# Antibody mutations against a TRASH domain protein

The target is a TRASH domain-containing protein from the DPANN group.

Target sequence: MGLFGLLKEKCVYCREPIEKEKEINAEIKIPGYVGVFKKNFCSQEHINAYKSEVSTVKKTSGGGCCG

Starting antibody Fv (heavy chain H:, light chain L:, each numbered sequentially): VH: QVQLPESGPRLVKPSETLSLTCSVSGESDSNSFNEYTWIRQHPGKGLEWIGNINEDGSTAYSPSLKTRLTISIDTSKNQFYLRLNSATAADTAVYYCARNEISFRRGGSLEGVKDVWGQGTTVTVSS VL: DIVMTQSPLSLPVTPGEPASISCRSSQSLQDSNGNNLLDWYLQKPGQSPQLLIYLASNRASGVPDRFSGSGSGTYFTLKISRVEAEDVGVYYCMQRFGAPLTFGQGTKVEIK

Computed backbone of the complex, before any changes:
């Protein structure tokens, strides 16, 4: 049990706490910003989904607007 | 409002190192992505990009400055630094620092971008 | 280097009226995923720059609705639907497509 076992990291994709043994780090590239960012995920499926979404840096409207 | 820069000489002699510190106050959440920027503005001119560093230490530098330039970060102090070696009169400018916080929602859609800027520091390179 | 060219360079305005600033890049700012890597900044007199628009068309946090950005590829526009006195200053476009990141020359907006 390391220090990280006392503070569960959250998956950046689903926002749920990650069980220590399932924690996966991945490098995320945001278009237009320097380098890559190391973030924690609970599964490879979430890594793939997140990379797909952030590569098209599009703001999703909460108001449902057209345009 | 960012309180910066607080340190670094306002007068620098030619050939010496221009050294600035940017202290960035304000909250950032663990789901955000942070990029830190140095820019400058020469007297009577527009804005010029110097370089960026991200929260994990990756850098991108202006090619014209790259051989003299070091940008570094200390996240535990909420500070990042500019060092520009071999200063000349051409380096006389107002230097600005900034933090760009890029936020994503659950599922990876973009929530927004927020910037925080320093107030600017005038650096004069002169004998 | 990607050259950013703004027009006009000086824009006297009457409060309450619309204003429009254009920015043209020497090459496309659209990446392979369709993102237009272009920001707009305002530098008010005596102040630091502040972000208005990112990715060509998205308002930064806290920026009023009267500011809008549009365009793609090599031509972009910032519009202010109803200019207010607090909107005076120098407006800059900036590309994030490639290093060095570069700004336009600036457009000085002032009350006439």
């Amino acid at each position: 049990m390391g220090l990280f076992g006392l503070l569960k990291e959250k998956c950046v994709y689903c926002r749920e706490p990650i069980e220590k043994e399932k924690e996966i780090n991945a490098e995320i590239k945001i278009p237009g910003y320097v380098g890559v960012f190391k973030k924690n995920f609970c599964s490879q499926e979430h890594i793939n989904a997140y990379k797909s979404e952030v590569s098209t840096v599009k703001k999703t409207s909460g108001g449902g607007c057209c345009g | 409002q960012v309180q910066l820069p607080e340190s670094g000489p306002r007068l620098v002699k030619p050939s010496e190192t221009l050294s600035l510190t940017c202290s960035v106050s304000g909250e950032s959440d663990s789901n955000s992505f942070n990029e830190y920027t140095w820019i400058r503005q020469h007297p009577g001119k527009g804005l010029e990009w110097i370089g960026n560093i991200n929260e994990d230490g990756s850098t991108a530098y202006s090619p014209s400055l790259k051989t003299r330039l070091t940008i570094s970060i200390d996240t535990s102090k909420n500070q990042f630094y500019l060092r520009l070696n071999s200063a000349t009169a051409a380096d006389t400018a107002v230097y600005y620092c900034a933090r760009n916080e890029i936020s994503f929602r659950r599922g990876g859609s973009l929530e927004g971008v927020k910037d925080v800027w320093g107030q600017g520091t005038t650096v004069t390179v002169s004998s | 280097d990607i050259v950013m060219t703004q027009s006009p360079l000086s824009l006297p305005v009457t409060p309450g009226e619309p204003a429009s600033i254009s920015c043209r890049s020497s090459q496309s700012l659209q990446d392979s995923n369709g993102n237009n890597l272009l920001d707009w900044y305002l530098q008010k007199p005596g102040q630091s720059p502040q972000l208005l628009i990112y990715l060509a068309s998205n308002r930064a946090s806290g920026v009023p609705d009267r500011f809008s950005g549009s365009g793609s590829g090599t031509y972009f526009t910032l519009k202010i639907s109803r200019v207010e006195a607090e909107d005076v200053g120098v407006y800059y476009c900036m590309q994030r497509f490639g290093a060095p990141l570069t700004f336009g020359q600036g457009t000085k907006v002032e009350i006439k």

All structures and binding changes here come from computer prediction, not from laboratory measurement.

## Heavy-chain contacts around target Arg15 and Lys38

Step 1. H:Asn31, in CDR-H1, rests against the target's Arg15. How does H:Asn31 to Phe look for binding?

Prediction: Promising; modelled binding improves, and this design becomes the baseline. Phe keeps the Arg15 contact and also reaches target Lys10 and Val12. Its broad ring probably suits the nonpolar surface formed by valine and the carbon stems of lysine and arginine.

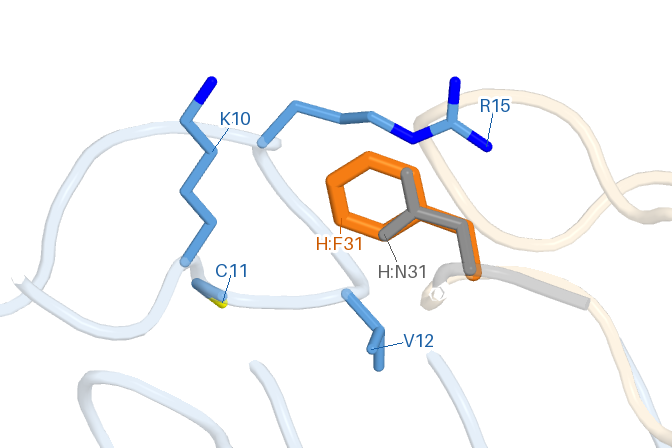
H:Asn31 to Phe beside target Lys10, Val12 and Arg15, with the old side chain gray, the new one orange and target residues blue. These views use one predicted model apiece and draw its polar contacts as dashes; some don't hold up in repeat predictions, and the text doesn't count them.

Step 2. H:Asp56, in CDR-H2, touches target Lys38 and hydrogen-bonds to its backbone, while H:Arg105, in CDR-H3, only grazes Arg15. Is binding impaired by H:Asp56 to Glu together with H:Arg105 to Gly?

Prediction: Not at all; it is enhanced, and both mutations join the baseline. The longer Glu keeps the Lys38 contacts and adds target Phe37. Gly removes a positive charge near Arg15, which may ease repulsion. Either mutation could be responsible.

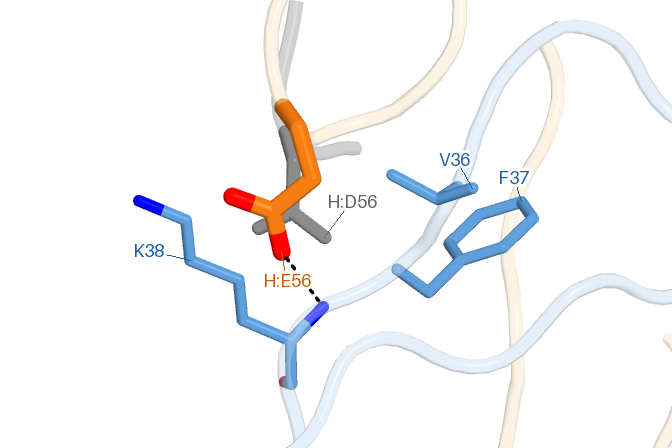
H:Asp56 to Glu beside target Val36, Phe37 and Lys38.

Step 3. H:Phe31 covers target Lys10, Val12 and Arg15, and H:Ile102, in CDR-H3, lies against Ile30 and Tyr33. Would I regret ordering H:Phe31 to Ile with H:Ile102 to Arg?

Prediction: Probably; binding gets worse, so the baseline stays. The new Ile misses Lys10, Arg misses Ile30, and CDR-H2 loses some contact with target Val34. Thinner nonpolar packing is a plausible cause, though the two mutations cannot be separated.

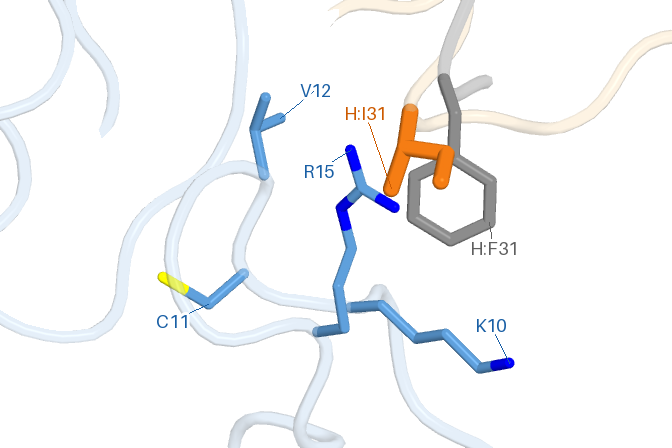
H:Phe31 to Ile beside target Lys10, Val12 and Arg15.

## The target's Ile30–Val34 loop and its surroundings

Step 4. H:Glu35, in CDR-H1, touches target Tyr33 and Val34 and hydrogen-bonds to the Val34 backbone. Is the H:Glu35 to Trp variant better, worse or a tie?

Prediction: A tie, and the mutation is not kept. Trp preserves those interactions and adds target Ile30 and Phe37. However, CDR-H2 loses contacts, including the salt bridge from H:Glu55 to Lys39, so gains and losses may cancel.

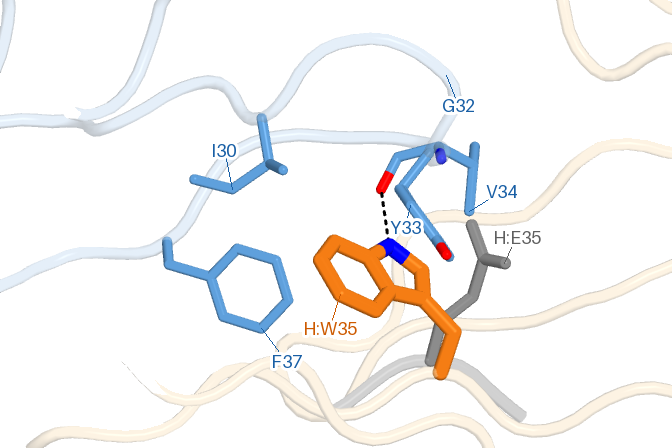
H:Glu35 to Trp beside target Ile30, Tyr33, Val34 and Phe37.

Step 5. L:Asn35, in CDR-L1, touches target Pro31 and hydrogen-bonds to the backbone of Ser55 and Val57. H:Phe31 lies over Lys10, Val12 and Arg15. What is the binding outlook for H:Phe31 to Gln with L:Asn35 to His?

Prediction: Poor; binding deteriorates, and both are dropped. Gln retains the ring's partners and adds a hydrogen bond to the Lys10 backbone, but His makes no stable target contact. The cost could come from the lost light-chain hydrogen bonds, the missing aromatic ring, or both.

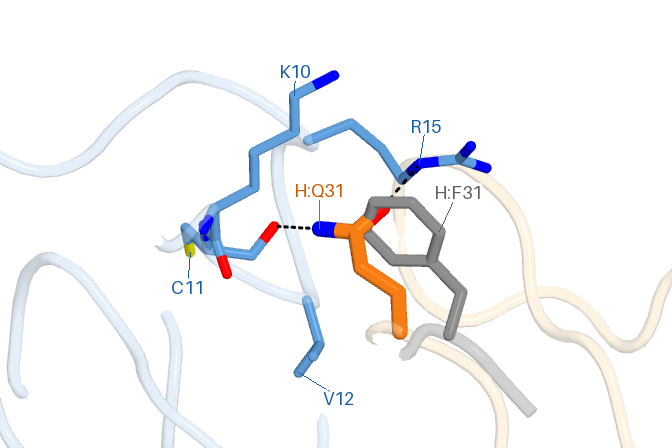
H:Phe31 to Gln beside target Lys10, Val12 and Arg15.

Step 6. L:Asn35 holds the target backbone at Ser55 and Val57, and L:Leu55, in CDR-L2, leans on Val57. Is binding impaired by L:Asn35 to Gln with L:Leu55 to Phe?

Prediction: No, it is preserved, and the baseline stands. Gln bonds to the Thr56 backbone instead and touches Thr56 and Val57, while Phe adds target Tyr33. An amide that still reaches this backbone may be adequate, although Phe could be masking a loss.

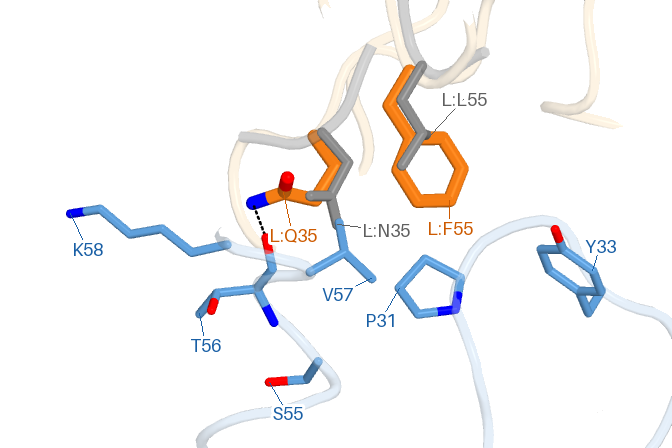
L:Asn35 to Gln and L:Leu55 to Phe among target Pro31, Tyr33, Ser55, Thr56 and Val57.

## The hydrophobic core and the CDR3 loops

Step 7. H:Phe33, in CDR-H1, nestles among target Ile28, Ile30, Phe37, Lys39 and Tyr50. Would I regret ordering H:Phe33 to Trp?

Prediction: Probably; binding weakens, so Phe stays. Trp gains target Val12 but gives up Ile28, and H:Glu56 loses its contact with Phe37. This largely nonpolar pocket seems to fit the smaller ring better.

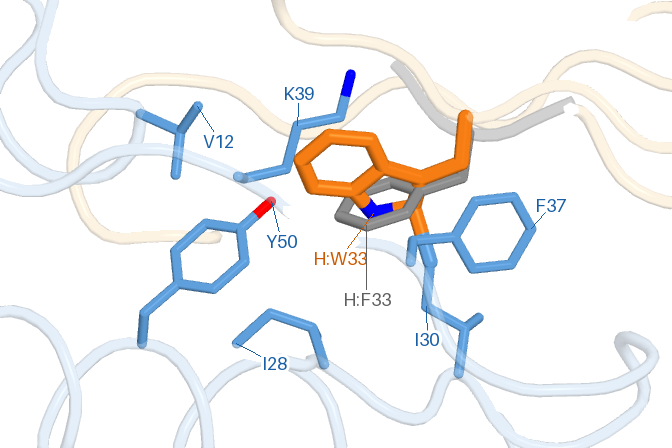
H:Phe33 to Trp among target Val12, Ile28, Ile30, Phe37, Lys39 and Tyr50.

Step 8. H:Glu55, in CDR-H2, touches target Phe37 and forms a salt bridge with Lys39. H:Phe104, in CDR-H3, contacts Ile30 and Val54, and its backbone bonds to Arg15. How would you tag H:Glu55 to Gln with H:Phe104 to Leu: better, worse or tie?

Prediction: Worse, and neither is kept. Neutral Gln cannot form the salt bridge, Leu trades Ile30 for Tyr50, and H:Arg106 loses its salt bridge to target Glu16. The Lys39 bridge also disappears in step 4 without a net penalty, so its loss may not be the whole explanation.

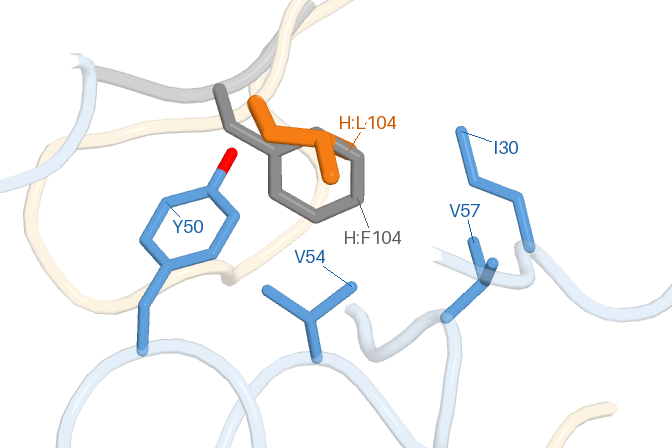
H:Phe104 to Leu beside target Ile30, Tyr50, Val54 and Val57.

Step 9. Neither H:Ser103, in CDR-H3, nor L:Leu101, in CDR-L3, has a lasting contact with the target. How does H:Ser103 to Thr with L:Leu101 to Tyr look for binding?

Prediction: Promising; binding improves, and the pair enters the baseline. Thr merely brushes target Arg15, as Tyr does Gly32. Elsewhere, H:Glu111 gains a salt bridge to Arg15, H:Phe104 reaches Tyr50, and the L:Asn33 backbone bonds to Thr56. The benefit may be indirect, with one or both mutations helping to position the loops.

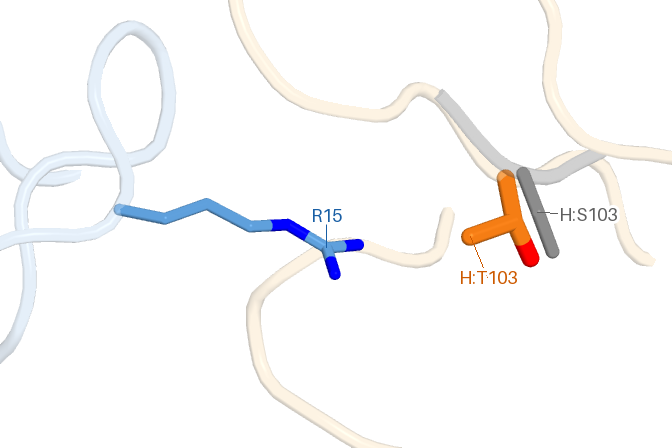
H:Ser103 to Thr beside target Arg15.

## CDR-H2 and the rim of the interface

Step 10. H:Asn54 hydrogen-bonds to the backbone of target Val34 and Val36 and touches Val34 and Phe37. Nearby, H:Ser58 skims Val34 and Gly35. Is binding impaired by H:Asn54 to Tyr with H:Ser58 to Asn?

Prediction: Yes, severely, and both are discarded. Tyr lies against Val34, Gly35 and Phe37 without either hydrogen bond, while the new Asn stays peripheral. H:Glu35 also loses its hold on Val34. Although L:Tyr101 gains backbone bonds, the likeliest reading is that a bulky ring disrupts a network built around a small amide.

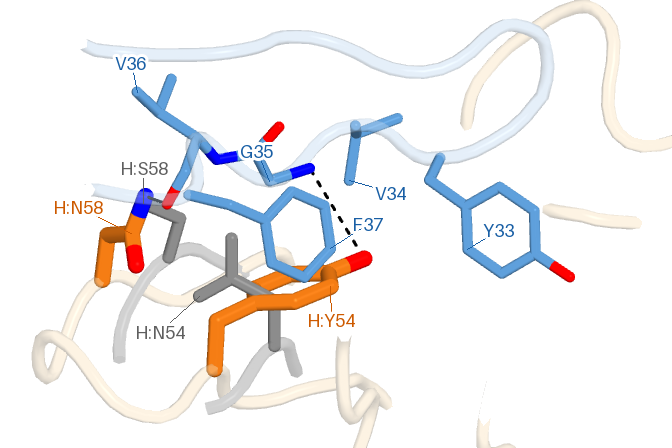
H:Asn54 to Tyr and H:Ser58 to Asn along target Tyr33 to Phe37.

Step 11. H:Phe31 spans target Lys10, Val12 and Arg15, while H:Asn100, in CDR-H3, has only slight contact with Tyr33. Would I regret ordering H:Phe31 to Ser with H:Asn100 to Ser?

Prediction: Very likely; binding gets much worse, and the baseline is retained. H:Ser100 gains a hydrogen bond to Tyr33, but H:Ser31 hardly reaches the target. Arg15 swaps H:Glu111 for H:Asp29 as a salt-bridge partner, and light-chain hydrogen bonds to Pro31 and Thr56 disappear. Uncovering the Val12 patch probably contributes.

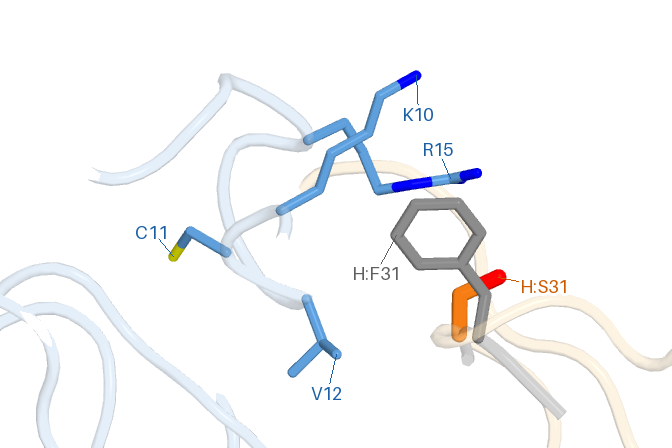
H:Phe31 to Ser beside target Lys10, Val12 and Arg15.

Step 12. L:Leu37, in CDR-L1, rests on target Pro31, and H:Phe31 on Lys10, Val12 and Arg15. Is H:Phe31 to Asn with L:Leu37 to Phe better, worse or a tie?

Prediction: A tie, leaving the baseline as it is. Asn touches only Arg15, which loses its bonds to H:Phe104 and H:Glu111, while L:Phe37 covers both Pro31 and Gly32. Given step 1, the light-chain ring may offset a loss, or H:Phe31 may matter less in this background.

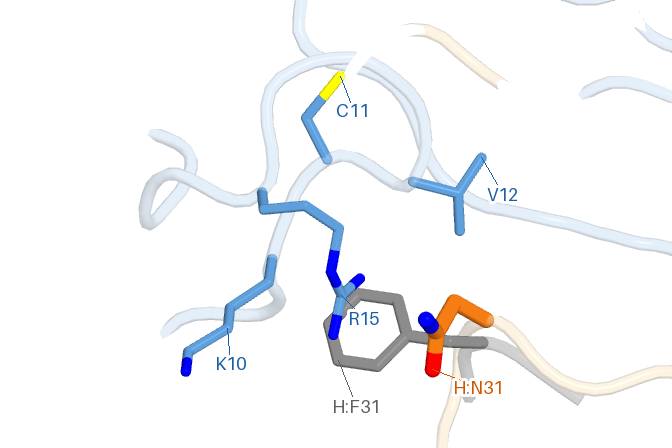
H:Phe31 to Asn beside target Lys10, Val12 and Arg15.

Step 13. In CDR-H2, H:Ile53 just grazes target Val34, and H:Ser58 grazes Val34 and Gly35. How does H:Ile53 to Leu with H:Ser58 to Ala look for binding?

Prediction: Unremarkable, with binding essentially unchanged, and the pair is not adopted. The same faint contacts remain, suggesting that these edge positions tolerate conservative swaps.

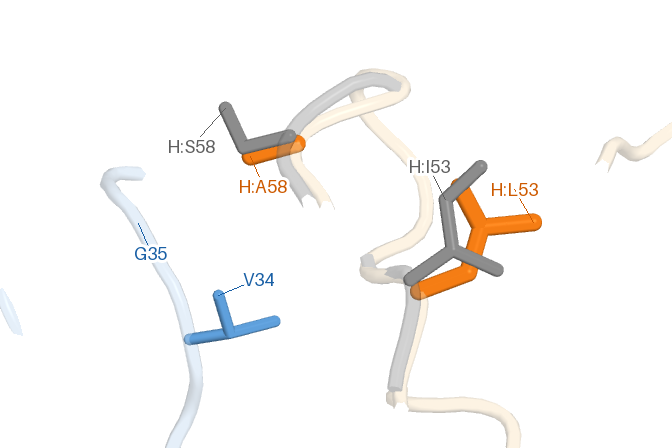
H:Ser58 to Ala and H:Ile53 to Leu beside target Val34 and Gly35.

Step 14. L:Asn58, in CDR-L2, lightly touches target Val57, Lys58 and Lys59, while H:Phe31 covers Lys10, Val12 and Arg15. Is binding impaired by H:Phe31 to Ile with L:Asn58 to Gln?

Prediction: Yes, greatly, so neither is carried forward. Ile again misses Lys10, and Gln brushes only Lys58. L:Tyr54 loses its contacts with target Pro31 and Tyr33, and L:Asn33 its bond to Thr56. Weakening both sides of the interface together may explain the size of the drop.

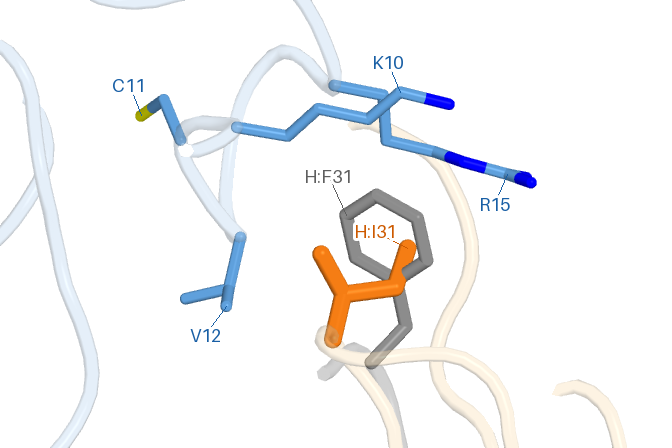
H:Phe31 to Ile beside target Lys10, Val12 and Arg15.

Step 15. H:Phe31 reaches across target Val12 and Arg15 to Lys10. Would I regret ordering H:Phe31 to Val alone?

Prediction: Probably; binding gets worse, and Phe stays. Val keeps Val12 and Arg15 but falls short of Lys10, and new CDR-H3 contacts with target Lys58 and Thr60 do not compensate. Being hydrophobic appears insufficient here; the ring's size and flat shape probably matter.

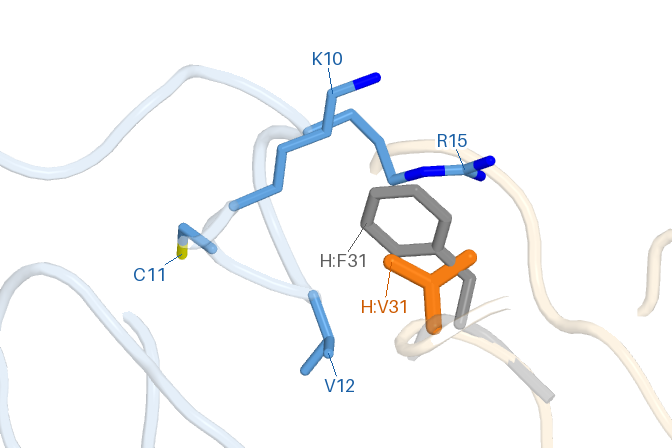
H:Phe31 to Val beside target Lys10, Val12 and Arg15.

## The whole interface

The best design is the baseline from step 9, with a confidently modelled interface and far better predicted binding than the start. It carries H:Asn31 to Phe, H:Asp56 to Glu, H:Ser103 to Thr, H:Arg105 to Gly and L:Leu101 to Tyr.

Final sequence: VH: QVQLPESGPRLVKPSETLSLTCSVSGESDSFSFNEYTWIRQHPGKGLEWIGNINEEGSTAYSPSLKTRLTISIDTSKNQFYLRLNSATAADTAVYYCARNEITFGRGGSLEGVKDVWGQGTTVTVSS VL: DIVMTQSPLSLPVTPGEPASISCRSSQSLQDSNGNNLLDWYLQKPGQSPQLLIYLASNRASGVPDRFSGSGSGTYFTLKISRVEAEDVGVYYCMQRFGAPYTFGQGTKVEIK

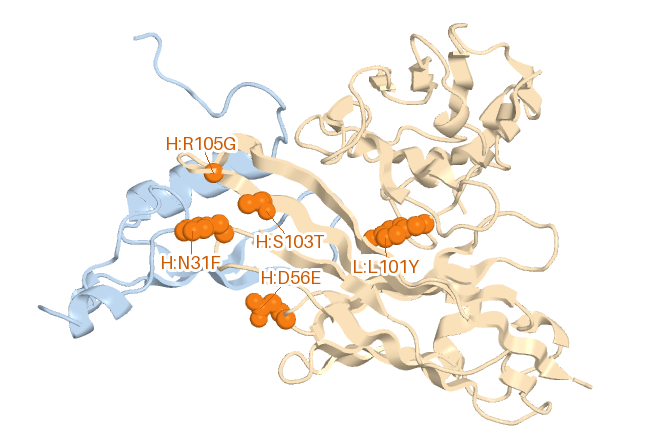
The final complex, with the target pale blue, the binder pale orange and side chains that differ from the start as orange spheres.

The predictions favor aromatic rings of the right size on this target's nonpolar surfaces. H:Phe31 covers the Lys10, Val12 and Arg15 patch, and H:Phe33 fills the pocket around Ile28, Ile30, Phe37 and Tyr50. Single mutations support both choices. H:Phe104 and H:Ile102 also meet Ile30, though their replacements appear only in pairs.

Where the target exposes backbone, the models favor amides: H:Asn54 at Val34 and Val36, and L:Asn35 at Ser55 and Val57. They also favor H:Glu56 with H:Gly105, and H:Thr103 with L:Tyr101, without showing which partner helps.

The predictions argue most directly against Val at H:31 and Trp at H:33. With less certainty, they also argue against Ile, Ser or Gln at H:31, and against rings that replace the backbone-binding amides at H:54 and L:35.